Designing a minibinder against an RNase H type-1 domain-containing protein

Target sequence (possibly one domain of the protein): MHRVPGHGDVQGHADAPSGGGDRALRKLRPDPGGRLKKNLHLYTDGAARGNPGPAGLGVVIEDDQKVRLRGLHRYLGTATNNEAEYHALIEGLKAVAPWKPDRLEIFLDSNLVVEQVKGKYKVKKPELQKLHEQAMELLKQFGDWSIAHVERDRNKGADAMANRAIDEHVEHVKKPKASG

Starting minibinder: QLTKAQRRALRRALRRNIRALKILIAKLKKMLRENKSLTEEDRAAIRIFLRFVYRALKETENELAETIGNQ

Predicted complex (target, then binder):
Amino acid sequence: MHRVPGHGDVQGHADAPSGGGDRALRKLRPDPGGRLKKNLHLYTDGAARGNPGPAGLGVVIEDDQKVRLRGLHRYLGTATNNEAEYHALIEGLKAVAPWKPDRLEIFLDSNLVVEQVKGKYKVKKPELQKLHEQAMELLKQFGDWSIAHVERDRNKGADAMANRAIDEHVEHVKKPKASG
Amino acid sequence: QLTKAQRRALRRALRRNIRALKILIAKLKKMLRENKSLTEEDRAAIRIFLRFVYRALKETENELAETIGNQ
Repeated sequence: MHRVPGHGDVQGHADAPSGGGDRALRKLRPDPGGRLKKNLHLYTDGAARGNPGPAGLGVVIEDDQKVRLRGLHRYLGTATNNEAEYHALIEGLKAVAPWKPDRLEIFLDSNLVVEQVKGKYKVKKPELQKLHEQAMELLKQFGDWSIAHVERDRNKGADAMANRAIDEHVEHVKKPKASG
Repeated sequence: QLTKAQRRALRRALRRNIRALKILIAKLKKMLRENKSLTEEDRAAIRIFLRFVYRALKETENELAETIGNQ
């Protein structure tokens, strides 16, 4: 049985610019010269009016200069708050994948989901286990990612989108054909 | 349903983002035009990203137009 080669990592030079890496030049190291480095930020929010209740998701994708690259929202039907948060994360990961970020920073206002994705909290409820597995599978596409909890006031764009999804659905169903 | 003040704030935010997207597009086009160290793989990645940024610009412009035409 073969072991993983994690053996010789006492490679101590600080920075890759040398030896292997820093090869060329110290002050004139080969600089990728403004190669595109796509550091993208993903904000997601799931909202439910009731737990469970009418629910929606919002997603905002930004670059590292806060330029909004995409926003989307979707009505989820009836869901719990935690289900809505996971659906938002899943849809956000699907939406950002085609952008092929070099680094993805993920932010949401759910400490539970954040800590479950980090592996610090167990996922006990079966409905959340399925969603957690989907999120973890999608995360494999990204070589460099992180996830963090942010307060709602730092997640306003995604929160507004999630609520917009619910509001638009509610307004749509209030206009039944002459049945009223 | 947005108040009048909320609609004005939304239009300001959309205009700011349109400007930022145009600046980003210009930077990406400049990279393609001027950076001789880019490999063809690098160039392909920039062209793909640029396509998505153009889409973002169009969507933001459409959003702005909707806030103006909604009378």

All structures and outcomes described here are computed predictions, and none has been tested by experiment.

Candidate 1. Against the target, the N17L/N35H variant is predicted to perform far worse than the starting design. N17, in the binder's first helix, rests against target R68 and hydrogen bonds to its backbone, while binder N35, in a loop, only grazes target G34 and R35. The variant cannot be placed on the target with confidence. A leucine side chain cannot form hydrogen bonds, so losing the one to R68 is a plausible cause, although the histidine may contribute. The starting design stays.

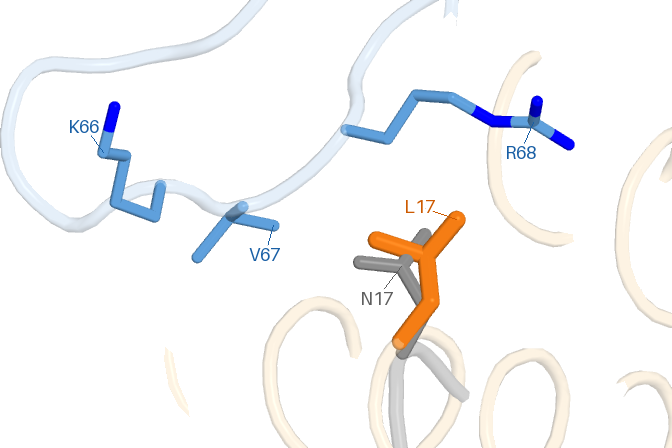
N17L near target K66, V67 and R68, with the variant overlaid on the earlier pose, the old side chain in gray, the new one in orange and target residues in blue. The close-ups each come from a single predicted structure, whose polar contacts are dashed; the discussion ignores those that don't recur across predictions.

Candidate 2. Given V53L, the variant is expected to fall far short of the starting design in binding. V53, in the binder's second helix, lies just within reach of target L69 and W99. The longer leucine packs against W99, but the binder shifts, and its M31 and F49 both lose contact with target L36. The extra bulk seems to gain one hydrophobic contact by displacing others, and valine is kept.

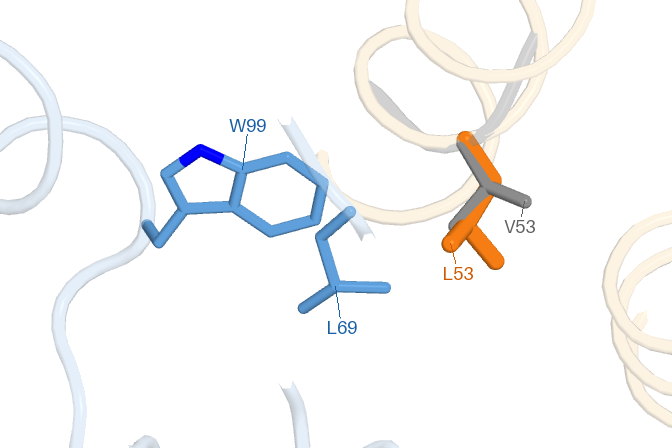
V53L with target L69 and W99, the old binder overlaid on the new pose.

Candidate 3. The predicted outcome of L24N/E63Y is a large loss of binding. Binder L24, in the first helix, brushes target D63 and L69, and binder E63, in the second, brushes target R68 and R164. No reliable binding arrangement emerges for the variant. Asparagine puts a polar group where a leucine may help hold the helices together, and tyrosine removes a negative charge near two arginines. Either could matter, and neither change is kept.

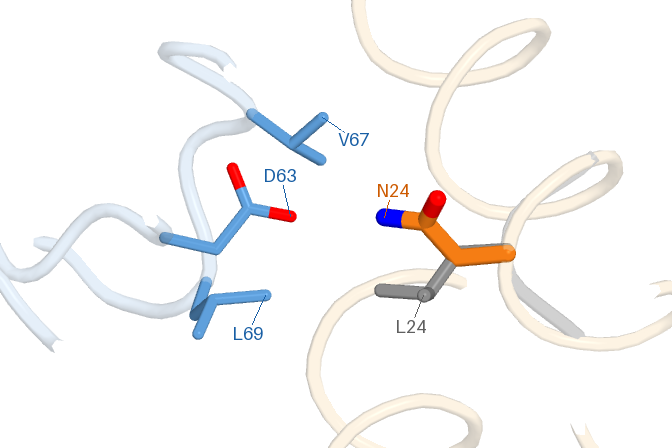
L24N near target D63, V67 and L69, overlaid on the earlier pose.

Candidate 4. Introducing N17Y/E63Y is predicted to lower binding sharply. Binder N17 again gives up the small amide that bonds to the backbone of target R68, this time for a bulky ring, and binder E63 again loses its charge. The variant's position on the target is uncertain, so its new contacts cannot be read. Both replacements of N17 fare poorly, but each comes with a second change, which leaves the case for asparagine suggestive only. The starting design remains the best design so far.

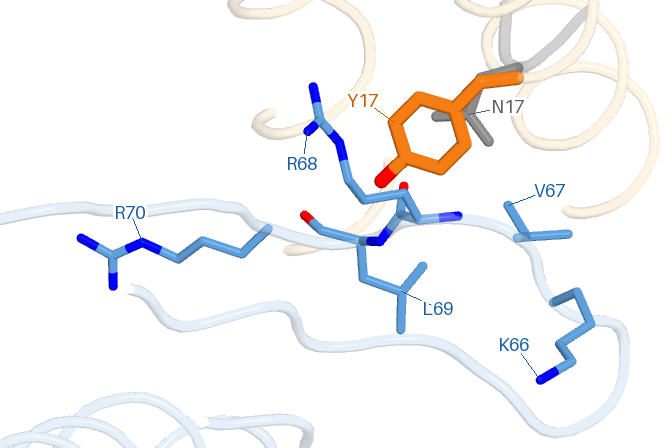
N17Y beside the target stretch from K66 to R70, overlaid on the earlier pose.

Candidate 5. Against the target, the F52M variant is predicted to perform better than the best design so far. In the binder's second helix, F52 packs against target P98 and W99, and methionine keeps both partners as the binder settles into a shifted position. The contacts alone therefore do not explain the gain. One reading is that a flexible hydrophobic chain fits the proline and tryptophan rings more comfortably than a rigid phenyl group does. F52M is carried forward.

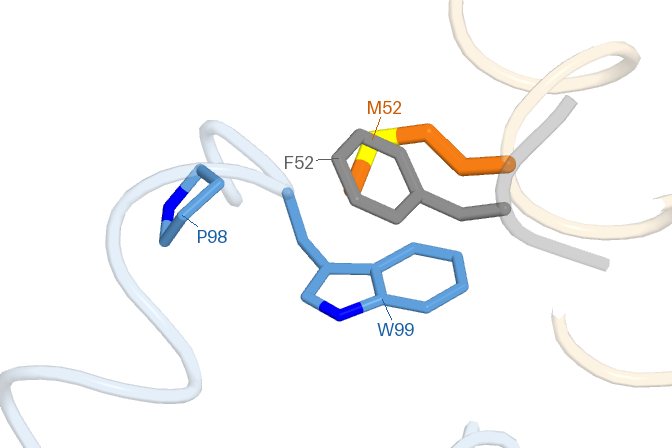
F52M with target P98 and W99.

Candidate 6. Given R16K/L21Y, the variant is expected to bind far less well than the best design so far. Both positions are in the binder's first helix, where R16 has no lasting contact with the target and L21 packs against target V67. The variant has no dependable placement. Since lysine preserves the charge at 16, suspicion falls mainly on the tyrosine, which may be too large for the space beside V67, though the pair does not isolate it. Both changes are dropped.

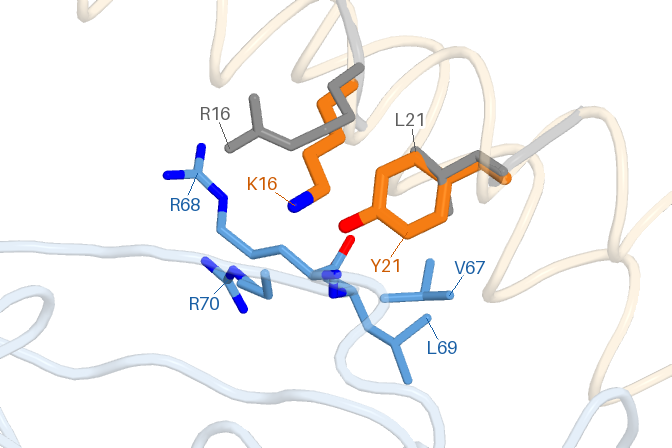
R16K/L21Y with target V67, R68, L69 and R70, overlaid on the earlier pose.

Candidate 7. The computed outcome of L28Y/N35S is a large loss of binding. In the best design so far, binder L28, in the first helix, packs against target L36, and binder N35 hydrogen bonds to the backbone of target G34. Tyrosine keeps the L36 contact, but the shorter serine makes no stable contact with the target. The binder also moves, bringing its V53 against target W99. The lost hydrogen bond, the added bulk or both may be responsible, and the pair is set aside.

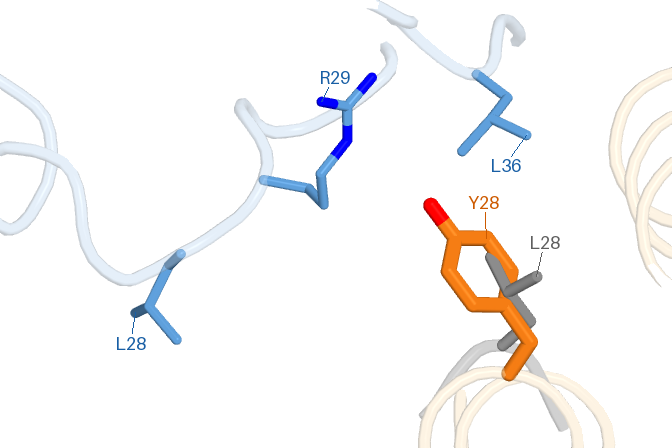
Binder L28Y with the target's L28, R29 and L36.

Candidate 8. Introducing M31E is predicted to leave binding about the same. M31, in the binder's first helix, packs against target L36. Glutamate retains that packing and adds a hydrogen bond to the L36 backbone. As the binder shifts, its F49 gains target L40, but its I46 and F49 leave L36 and its D42 no longer packs against target R35. The gains and losses appear to cancel, and methionine stays.

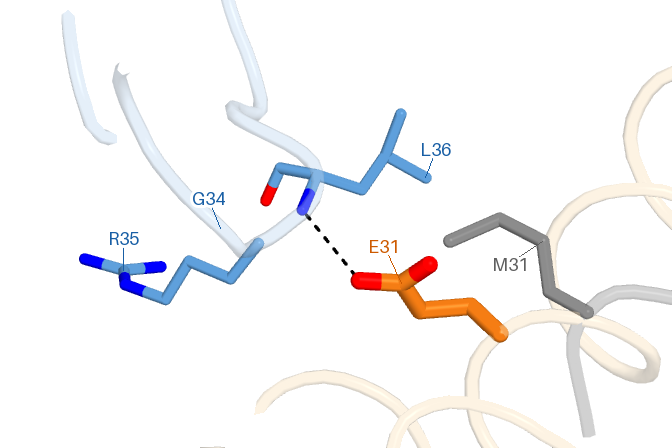
M31E with target G34, R35 and L36.

Candidate 9. Against the target, the D42A/E63R variant is predicted to perform far worse than the best design so far. In that design, two acidic residues of the binder's second helix meet arginines: D42 lies against target R35, and E63 forms a salt bridge with target R68. The variant removes one negative charge and reverses the other, and no convincing complex results. Lost attraction and new repulsion are likely reasons, although their shares cannot be separated. Neither change is retained.

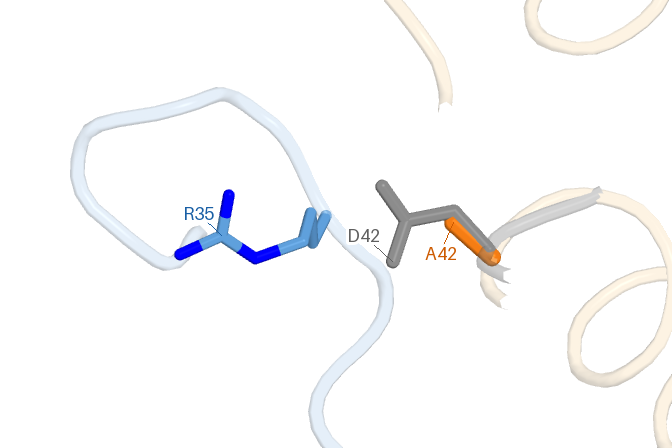
D42A near target R35, overlaid on the earlier pose.

Candidate 10. Given D42N, the variant is expected to fall far short of the best design so far in binding. Asparagine is nearly the size and shape of the aspartate that lies against target R35, yet the binder can no longer be positioned with confidence. This single change suggests that the negative charge at binder position 42 is what counts, which also fits the result with alanine there. D42 is kept.

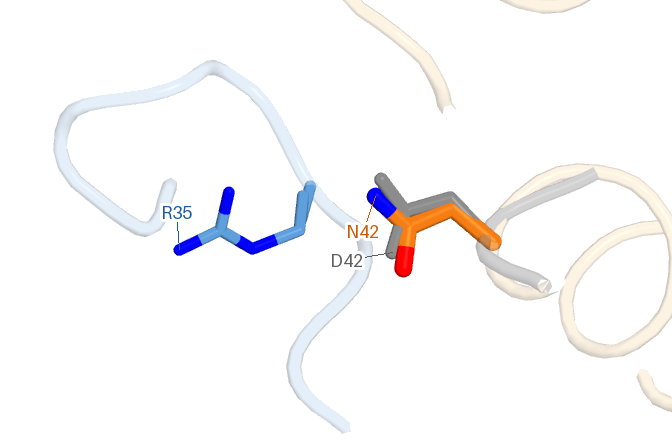
D42N near target R35, overlaid on the earlier pose.

Candidate 11. The predicted outcome of M31K is no real change in binding. Lysine trades the methionine's packing on target L36 for a hydrogen bond to the backbone of target G34. Binder L38 comes to rest on G34, while binder L28 loses L36. Position 31 thus tolerates either charge, perhaps because both long polar side chains can reach the backbone of this target loop. With no gain, M31 remains.

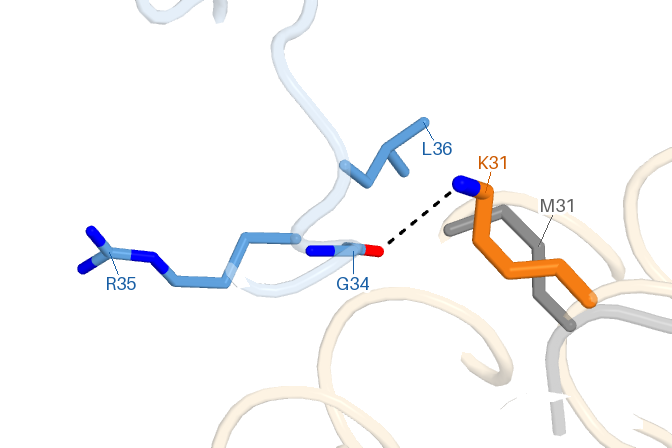
M31K with target G34, R35 and L36.

Candidate 12. Introducing V53I is predicted to lower binding. Binder V53 only skims target W99, whereas isoleucine, one carbon larger, packs against it, and the binder shifts. Leucine does the same at this position, with a heavier loss against the design it was made from. Together they suggest that there is little spare room here, so that closer contact with W99 disturbs the wider fit. Valine stays.

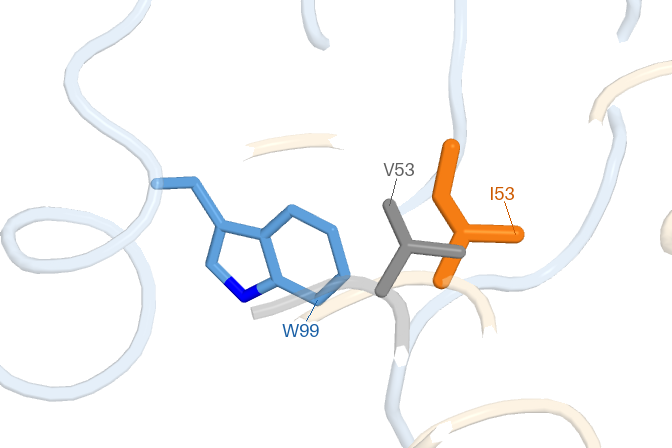
V53I with target W99.

Candidate 13. Against the target, the L21F/L24N variant is predicted to perform far worse than the best design so far. Binder L21 packs against target V67, and binder L24 lightly touches target D63 and L69. With both replaced, no trustworthy placement is found. An aromatic ring at 21 and asparagine at 24 have each appeared in another poorly performing pair, so crowding and lost hydrophobic packing are both possible explanations. The two leucines are retained.

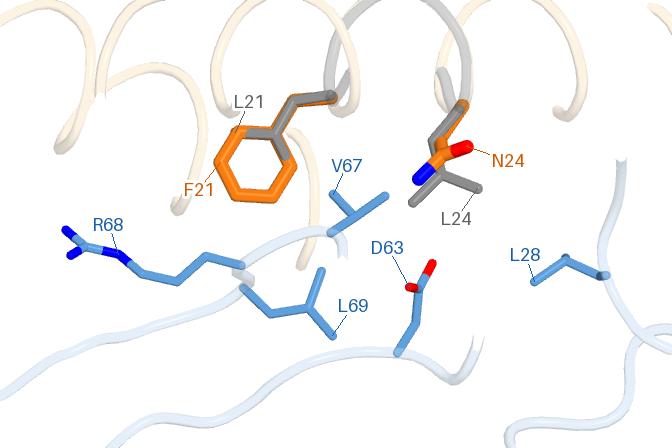
L21F/L24N with target D63, V67, R68 and L69, overlaid on the earlier pose.

Candidate 14. Given A45E/I48E, the variant is expected to surpass the best design so far in binding. Neither original residue, both in the binder's second helix, makes a lasting target contact. E45 now forms salt bridges with target R35 and K38 and packs along K38, while E48 still has no steady partner. There are possible costs, since E45 lies near the like-charged target D102, and binder L28 loses target L36 as the binder shifts. The new salt bridges are the likeliest source of the gain, but E45 is not tested alone. Both changes are carried forward, joining F52M.

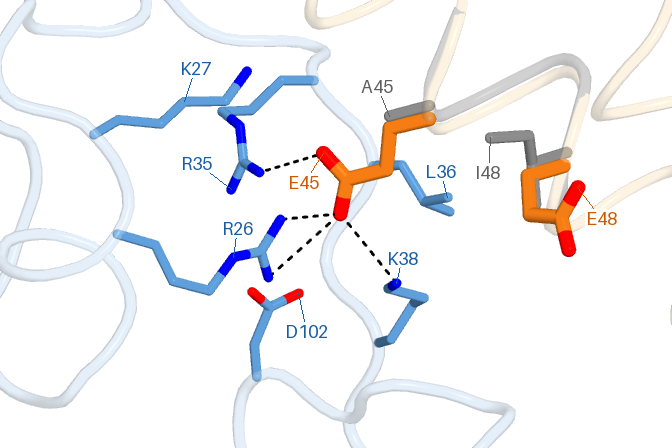
A45E/I48E with target residues including R35, L36, K38 and D102.

Candidate 15. The predicted outcome of L21S is a large loss of binding. Binder L21 packs against target V67, whereas the small, polar serine hardly reaches V67 or R68. The binder moves: its N17 trades the backbone hydrogen bond to target R68 for one to K66, and its N35 loses the bond to target G34. Binder L24 takes up packing on V67, binder E66 pairs with target R164, and E45 moves away from target D102, but these do not compensate. Since serine alone is costly and both aromatic variants also fare poorly, a medium-sized aliphatic side chain seems to suit position 21. Leucine is kept.

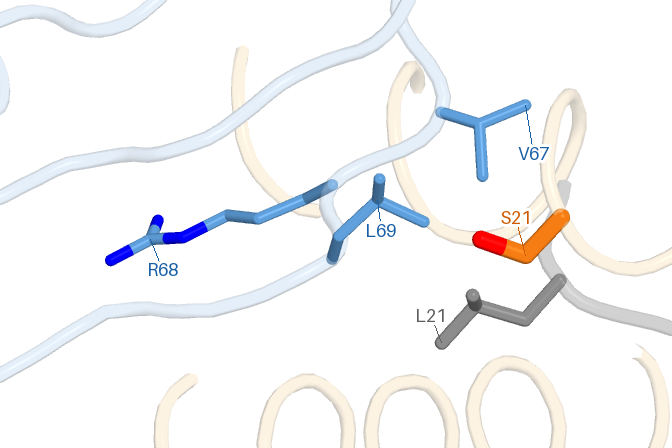
L21S with target V67, R68 and L69.

The best design overall is candidate 14, which carries A45E/I48E/F52M. It is predicted to bind better than the starting design, and its interface is modelled with confidence.

Final sequence: QLTKAQRRALRRALRRNIRALKILIAKLKKMLRENKSLTEEDRAEIREFLRMVYRALKETENELAETIGNQ

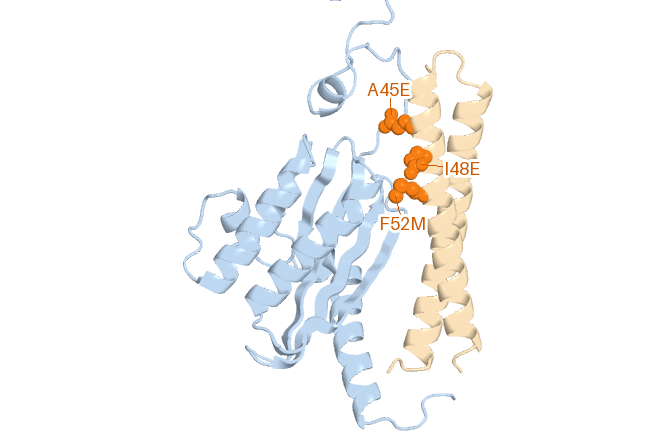
The whole final complex, with the target in pale blue, the binder in pale orange and the side chains that differ from the start as orange spheres.

The predictions favor a binder that pairs negative charge with the target's basic loop: D42 against target R35, and E45 reaching both R35 and K38. They also favor hydrophobic side chains of well-matched size. Binder A20 and L21 cover target V67, A56 meets L69, I46 and F49 cover L36, and F49 also reaches K38 and W99. Against target P98 and W99, methionine at 52 is preferred to phenylalanine. Binder N17 and N35 supply hydrogen bonds to the backbone of target R68 and G34 and appear worth keeping, though neither is changed alone, while position 31 accepts methionine, glutamate or lysine.

The clearest things to avoid, by these predictions, are neutralizing D42, shrinking L21 to serine and enlarging V53 to leucine or isoleucine. Aromatic rings at 17, 21 or 28, asparagine at 24 and loss of the acid at 63 also look unfavorable, on the weaker evidence of paired changes.